The target is ribonuclease VapC, the toxin component of a toxin–antitoxin system. The site is a largely helical surface bordered by strands and loops, and the binder is a 73-residue minibinder that meets it with its first and third helices.

Target sequence: MNVQVLDTSALVEFLVGSDALAERVRTRTAGSRLAAPHAVDLECASVLRGLVRGNKLPESEAVRALDLLGRMQLHRYDHAPLLPRIWELRHNMWPYDASYVALAEMLNAELVTADRKLAAAPGLRCTVTDLRDGE

Starting binder sequence: SKLTKQERQTAIFMKLVKKAEKMAKKLLAKGASKGEKKKAVKDFKKELSKKDLTKPQKNLLAQYYQSALNANQ

This is the structural model for those sequences.
Amino acid sequence: MNVQVLDTSALVEFLVGSDALAERVRTRTAGSRLAAPHAVDLECASVLRGLVRGNKLPESEAVRALDLLGRMQLHRYDHAPLLPRIWELRHNMWPYDASYVALAEMLNAELVTADRKLAAAPGLRCTVTDLRDGE
Amino acid sequence: SKLTKQERQTAIFMKLVKKAEKMAKKLLAKGASKGEKKKAVKDFKKELSKKDLTKPQKNLLAQYYQSALNANQ
Repeated sequence: MNVQVLDTSALVEFLVGSDALAERVRTRTAGSRLAAPHAVDLECASVLRGLVRGNKLPESEAVRALDLLGRMQLHRYDHAPLLPRIWELRHNMWPYDASYVALAEMLNAELVTADRKLAAAPGLRCTVTDLRDGE
Repeated sequence: SKLTKQERQTAIFMKLVKKAEKMAKKLLAKGASKGEKKKAVKDFKKELSKKDLTKPQKNLLAQYYQSALNANQ
């Protein structure tokens, strides 16, 4: 069973998505062990907060998503050993994005993302699956 | 179930992170010179070359050790 790293974009679609992209996330991740940095929890909460405040997601659905996030089979990793690599990537991406990339490199794992900019970023040393590819 | 290659490599990686932390603390406590730190990084990279790790994994470990040796405490 392969390990996959999910960034926040893929994880939010997994948790609350109801369209074809969400189905692709759930299908792509089926049967895999899921990994992310601990920071994914706060980043997901931030995205969900924005969706609720923007009237794009009911508050009850955000609460349910956070409960699922806390209960799901997701292996969370400390990012302290990744900080030098995160810093090296600083000119190409935000540190949160760099943490997902560096973790995928650390685990020798595929990075699954719904963010085309991240999938196209220079300097990656991991396999990346862009869930929006072919849209 | 059975450990995959990825799981074995992750276990090796995590052990080497802890080893790098310990080695860096010892050298900093001794007041190691710039030259001694440079030799230590070179020696660690030689050790890494013998490990069943990917090139990105080896690069991460070397970067971590270098950063730990440069830390002010």

Target Met106, Leu107, Pro81 and Pro84 offer nonpolar surface, flanked by the polar or charged Arg85, Glu88, Glu105, Asn108 and Arg125. All structures, and every gain, loss or neutral result, are computed estimates rather than measurements. Each step is compared with the reference, the best design up to that point.

The first step changes binder glutamine 6 to valine and methionine 14 to glycine, and the variant ranks lower. In the reference, Gln6 hydrogen-bonds to the backbone of target Val3 and Asn108, while Met14 rests against target Met106. The variant cannot be placed reliably. Valine cannot form those side-chain bonds, and glycine removes packing surface and may loosen helix 1, so either could be responsible.

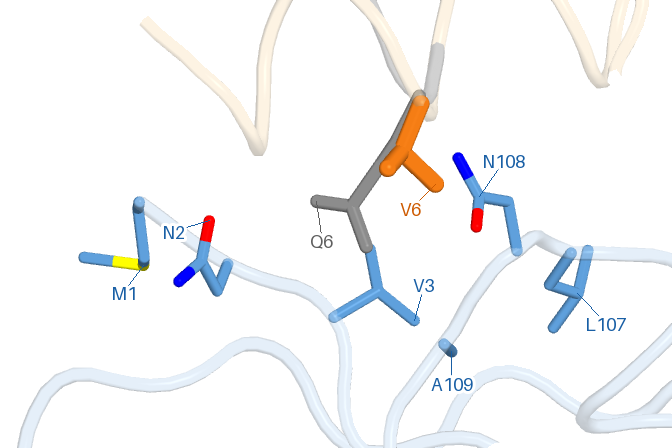
Glutamine 6 to valine, overlaid on the earlier pose near target Val3 and Asn108, with the old side chain gray, the new one orange and target residues blue. Here and below, any dashes link polar atoms that lie close in one sampled model; the text counts only contacts that most of the models share.

Changing asparagine 59 to aspartate and alanine 68 to leucine, both in helix 3, strengthens the modelled interaction. Asn59 only grazes target Arg125, whereas Asp59 forms a salt bridge with it. Position 68 has no stable target contact before or after. The charge pair is a plausible contributor, but the changes are not separated, and both enter the new reference.

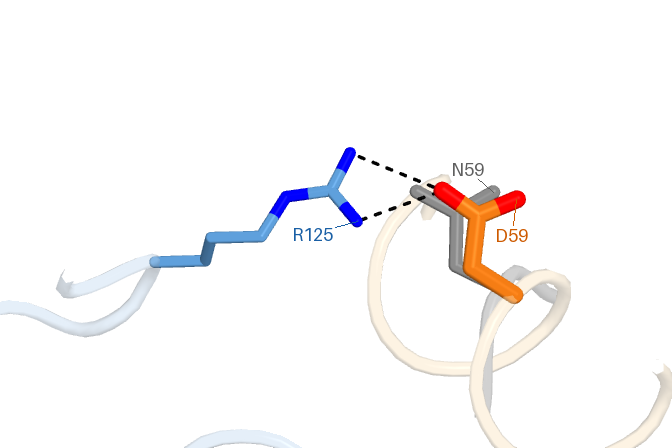
Asparagine 59 to aspartate, beside target Arg125.

With threonine 10 changed to methionine, the design underperforms severely in silico. Thr10, in helix 1, lies against target Leu107, and the variant has no dependable binding geometry. The longer side chain may not fit this space.

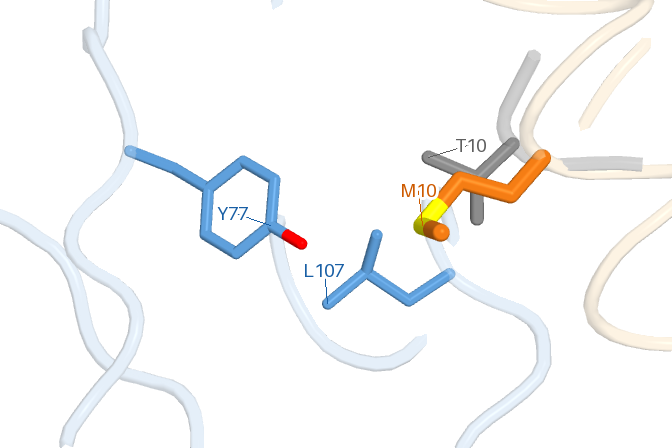
Threonine 10 to methionine, with target Tyr77 and Leu107.

The next step combines alanine 11 to lysine with leucine 60 to serine and ranks far lower. Ala11 has no lasting target contact, but Leu60 in helix 3 nestles against target Arg85, Glu105 and Met106. No reliable pose emerges. Loss of the leucine's nonpolar bulk is the likelier cause, although the lysine may contribute.

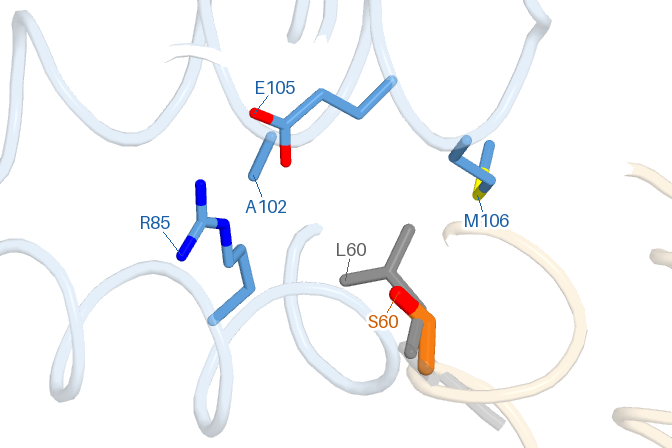
Leucine 60 to serine, among target Arg85, Glu105 and Met106.

Threonine 54 to tyrosine, together with leucine 60 to tyrosine, makes the modelled interaction much weaker. Thr54, in a binder loop, touches target Asn108 in the reference, while the variant's placement is uncertain. An aromatic ring may be too large for the space Leu60 occupies, but this step cannot distinguish the two changes.

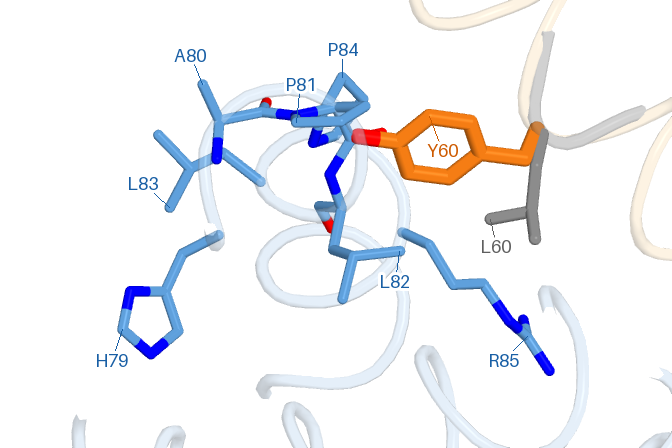
Leucine 60 to tyrosine, overlaid on the earlier pose near target Pro81, Pro84 and Arg85.

Changing glutamine 63 to serine lowers the ranking. Gln63 reaches from helix 3 to hydrogen-bond with target Glu88, whereas serine contacts target Pro84 instead. It is probably too short to reach the carboxylate.

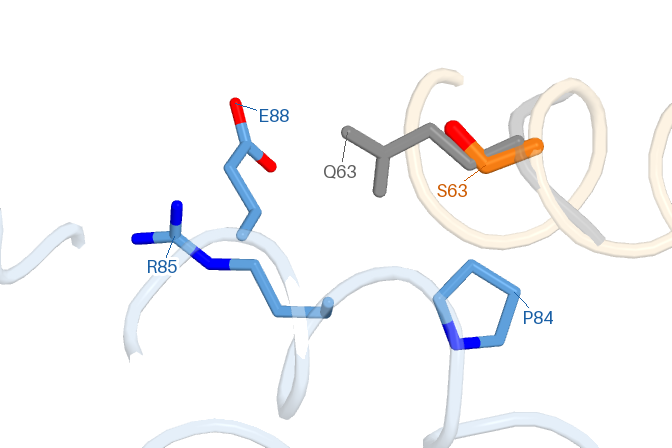
Glutamine 63 to serine, with target Pro84, Arg85 and Glu88.

Phenylalanine 13 to alanine outperforms the reference by a wide margin in silico. Phe13, in helix 1, lies on target Met106; with alanine, the binder shifts and this position meets target Leu107. Binder Thr10 gains packing against target Val3 and a hydrogen bond to the Leu107 backbone, while binder Glu7 trades its salt bridge with target Arg33 for contact with Met1. Binder Gln6 loses its bond to target Val3, and binder Val17 leaves target Pro81. The ring may have kept the helix from seating well. Ala13 is carried forward.

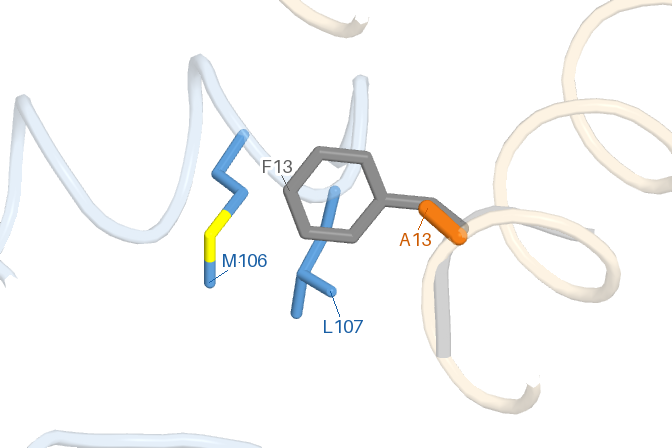
Phenylalanine 13 to alanine near target Met106 and Leu107, with the old binder overlaid on the new pose.

When valine 17 is changed to leucine, the design ranks far lower. Both side chains contact target Tyr77 and Met106 from helix 1. Elsewhere, binder Met14, Gln63 and Tyr64 lose their contacts with target Val3, Glu88 and Leu82, respectively, which suggests that the extra bulk disturbs the fit of both helices.

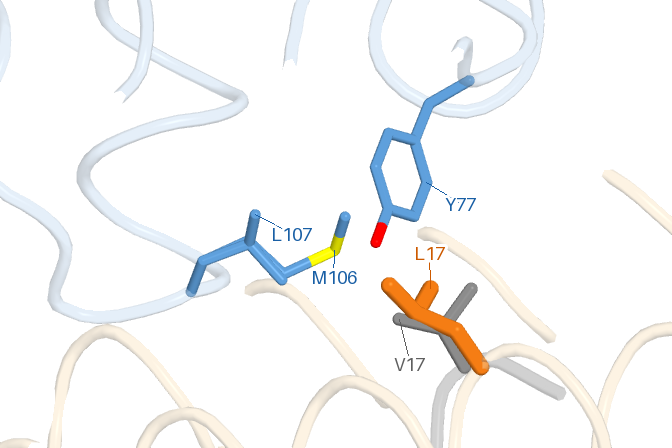
Valine 17 to leucine, with target Tyr77, Met106 and Leu107.

Threonine 54 to tyrosine, now on its own, underperforms in silico. The ring turns a marginal contact with target Asn108 into packing, and binder Gln57 gains a hydrogen bond to the target Met106 backbone. However, Gln57 stops packing against target Leu107, and binder Asp59 loses its salt bridge. The rearrangement may cost more than the added contact returns.

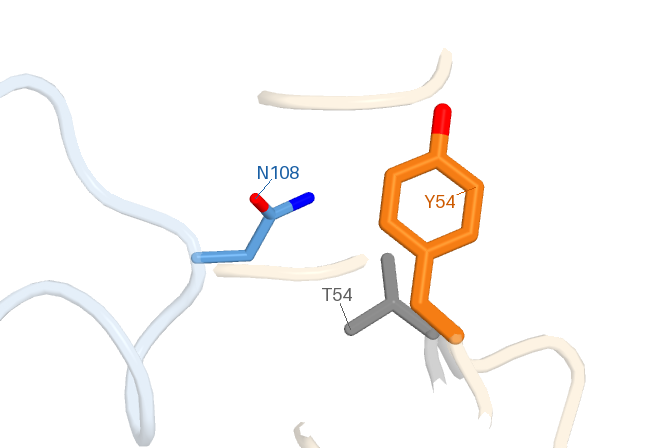
Threonine 54 to tyrosine, beside target Asn108.

The modelled interaction gets weaker on changing tyrosine 64 to phenylalanine. Either ring sits against target Pro81, Leu82 and Met106 from helix 3, so the contacts do not explain the preference for the hydroxyl.

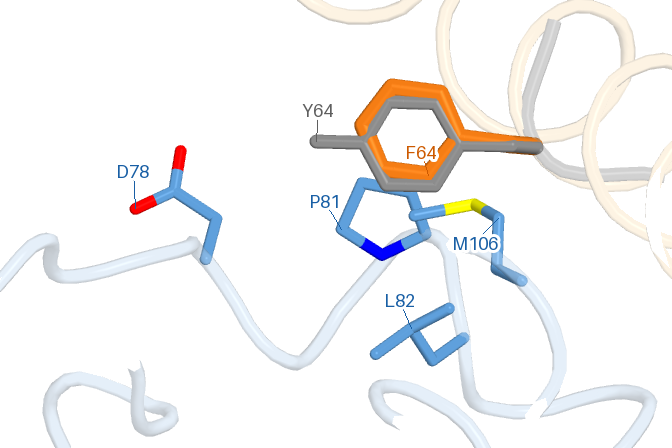
Tyrosine 64 to phenylalanine, with target Asp78, Pro81, Leu82 and Met106.

A step pairing aspartate 59 to leucine with serine 67 to glutamate ranks far lower. Leu59 only brushes target Arg125 and cannot form the salt bridge, while position 67 moves from target Pro81 to Pro84. The whole binder shifts, and its Thr10 loses contact with target Val3 and the Asn108 backbone. Either change could drive this displacement.

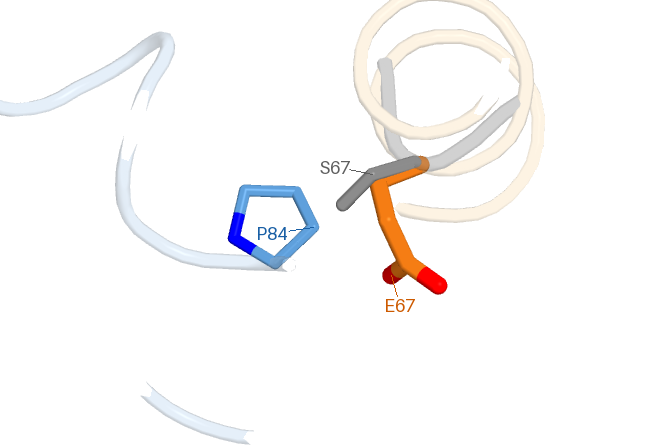
Serine 67 to glutamate near target Pro84, with the old binder overlaid on the new pose.

Serine 67 to isoleucine leaves the ranking essentially unchanged. Isoleucine keeps the contact with target Pro81 and adds Pro84, but other contacts lapse, including the bond from binder Gln63 to target Glu88. Gains and losses may cancel, and the reference keeps serine.

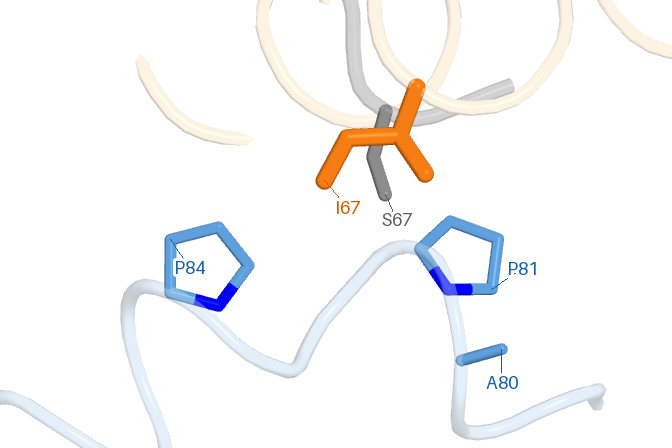
Serine 67 to isoleucine, with target Ala80, Pro81 and Pro84.

Changing leucine 68 to glutamate sharply weakens the modelled interaction. Although Leu68 had no stable contact when introduced, it lies against target Pro81 in the current reference. The variant yields no trustworthy pose, possibly because a carboxylate is poorly suited to the nonpolar proline ring.

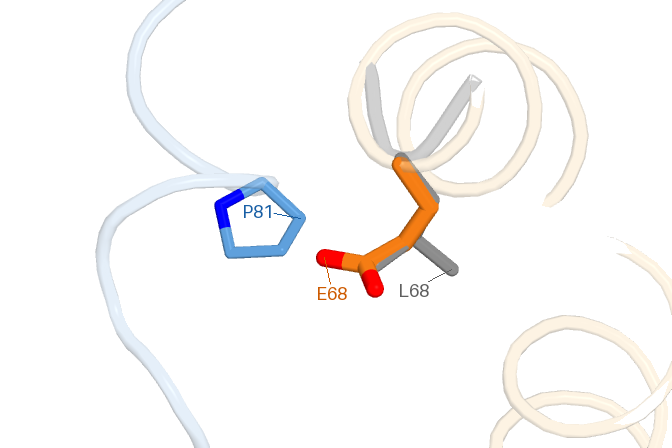
Leucine 68 to glutamate, overlaid on the earlier pose beside target Pro81.

Leucine 60 to glutamate underperforms heavily in silico. Glutamate keeps the packing against target Arg85, Glu105 and Met106 and forms a salt bridge with Arg85, but it also brings its negative charge close to Glu105. Repulsion and the cost of partly burying a charge probably outweigh the new pairing.

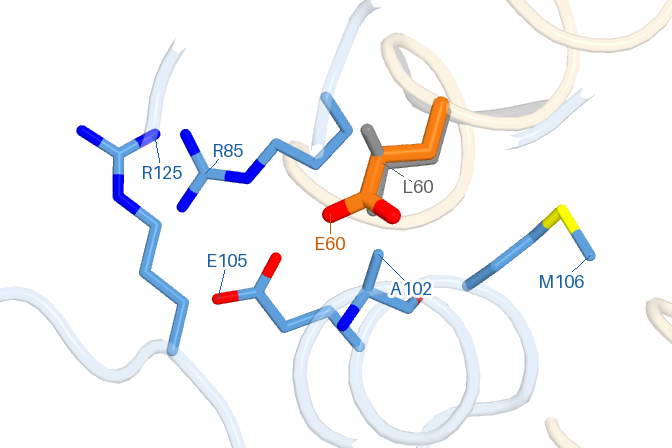
Leucine 60 to glutamate, among target Arg85, Glu105 and Met106.

With proline 56 changed to threonine, the design ranks higher. Pro56, early in helix 3, contacts target Arg125, and threonine reaches target Glu105 as well. Further along the helix, binder Gln63 gains packing against target Arg85, and binder Ser67 against target Pro84. This broader fit may compensate for the Asp59 salt bridge, which is lost. Thr56 joins the reference.

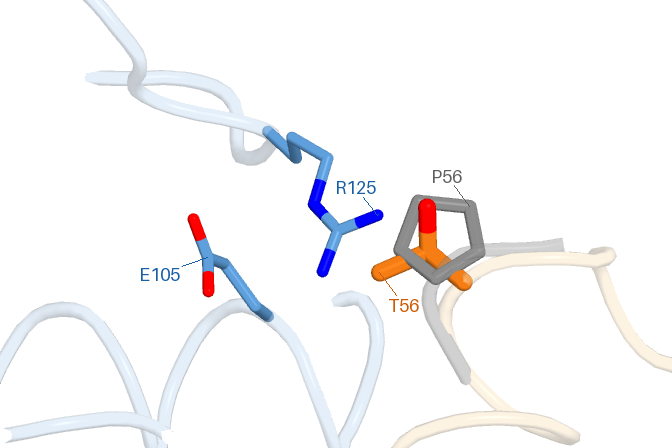
Proline 56 to threonine, with target Glu105 and Arg125.

Glutamine 63 to tyrosine gives a weaker modelled interaction. Tyrosine retains the contact with target Pro84 and the hydrogen bond to Glu88, but loses both the packing against target Arg85 and the bond to its backbone. Reaching Glu88 therefore seems to be only part of what glutamine provides.

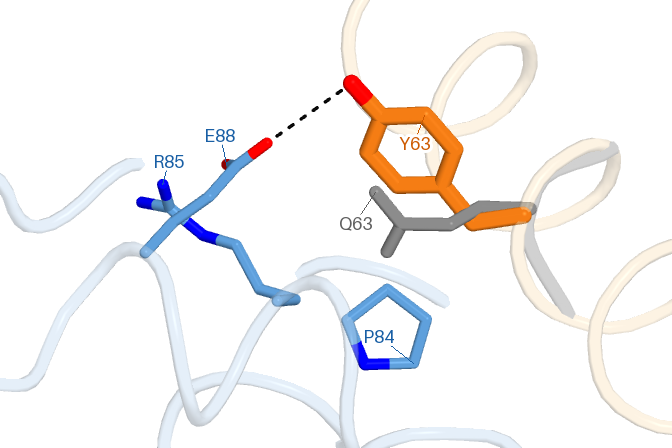
Glutamine 63 to tyrosine, with target Pro84, Arg85 and Glu88.

On changing glutamine 9 to methionine, the design ranks lower. Gln9, in helix 1, hydrogen-bonds to target Asn108, which methionine scarcely contacts. The missing amide is the likely reason.

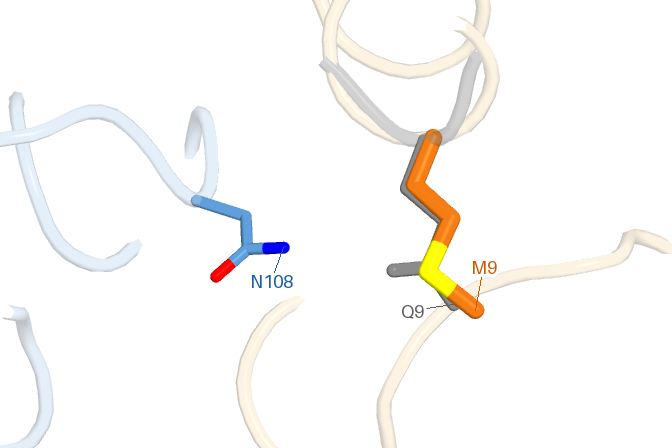
Glutamine 9 to methionine, beside target Asn108.

The best design overall carries phenylalanine 13 to alanine, proline 56 to threonine, asparagine 59 to aspartate and alanine 68 to leucine. It ranks far higher than the start, and its interface is predicted with confidence.

Final binder sequence: SKLTKQERQTAIAMKLVKKAEKMAKKLLAKGASKGEKKKAVKDFKKELSKKDLTKTQKDLLAQYYQSLLNANQ

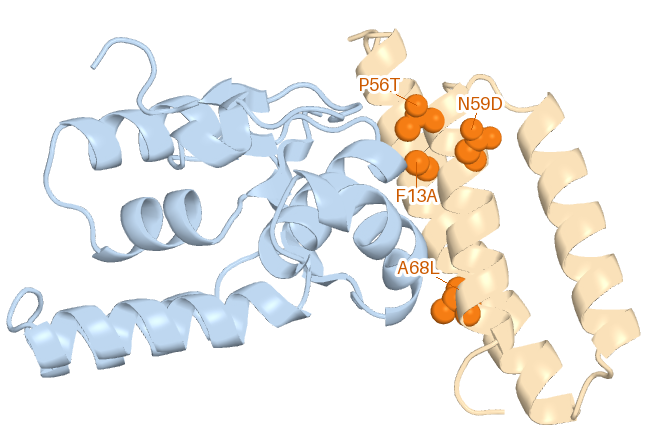
The final complex, with the target pale blue, the binder pale orange and side chains that differ from the start as orange spheres.

On binder helix 1, the predictions favor compact side chains facing the target's nonpolar surface: Thr10 and Ala13 against target Leu107, and Val17 against target Tyr77 and Met106. Beside them, the amides of binder Gln6 and Gln9 hydrogen-bond with target Asn108.

On helix 3, they favor aliphatic Leu60 against target Met106 and its charged neighbors, Tyr64 and Leu68 over target Pro81, and Thr56 beside target Glu105 and Arg125. Binder Gln57 bonds to the target Leu107 backbone, and Gln63 engages both target Arg85 and Glu88. Binder Asp59 is retained, although its salt bridge appears dispensable, and position 67 accepts serine or isoleucine. The predictions argue against extra bulk at binder positions 10, 13, 17 and 54, negative charge at 60 or 68, and removal of the amides at 9 and 63 or the hydroxyl at 64.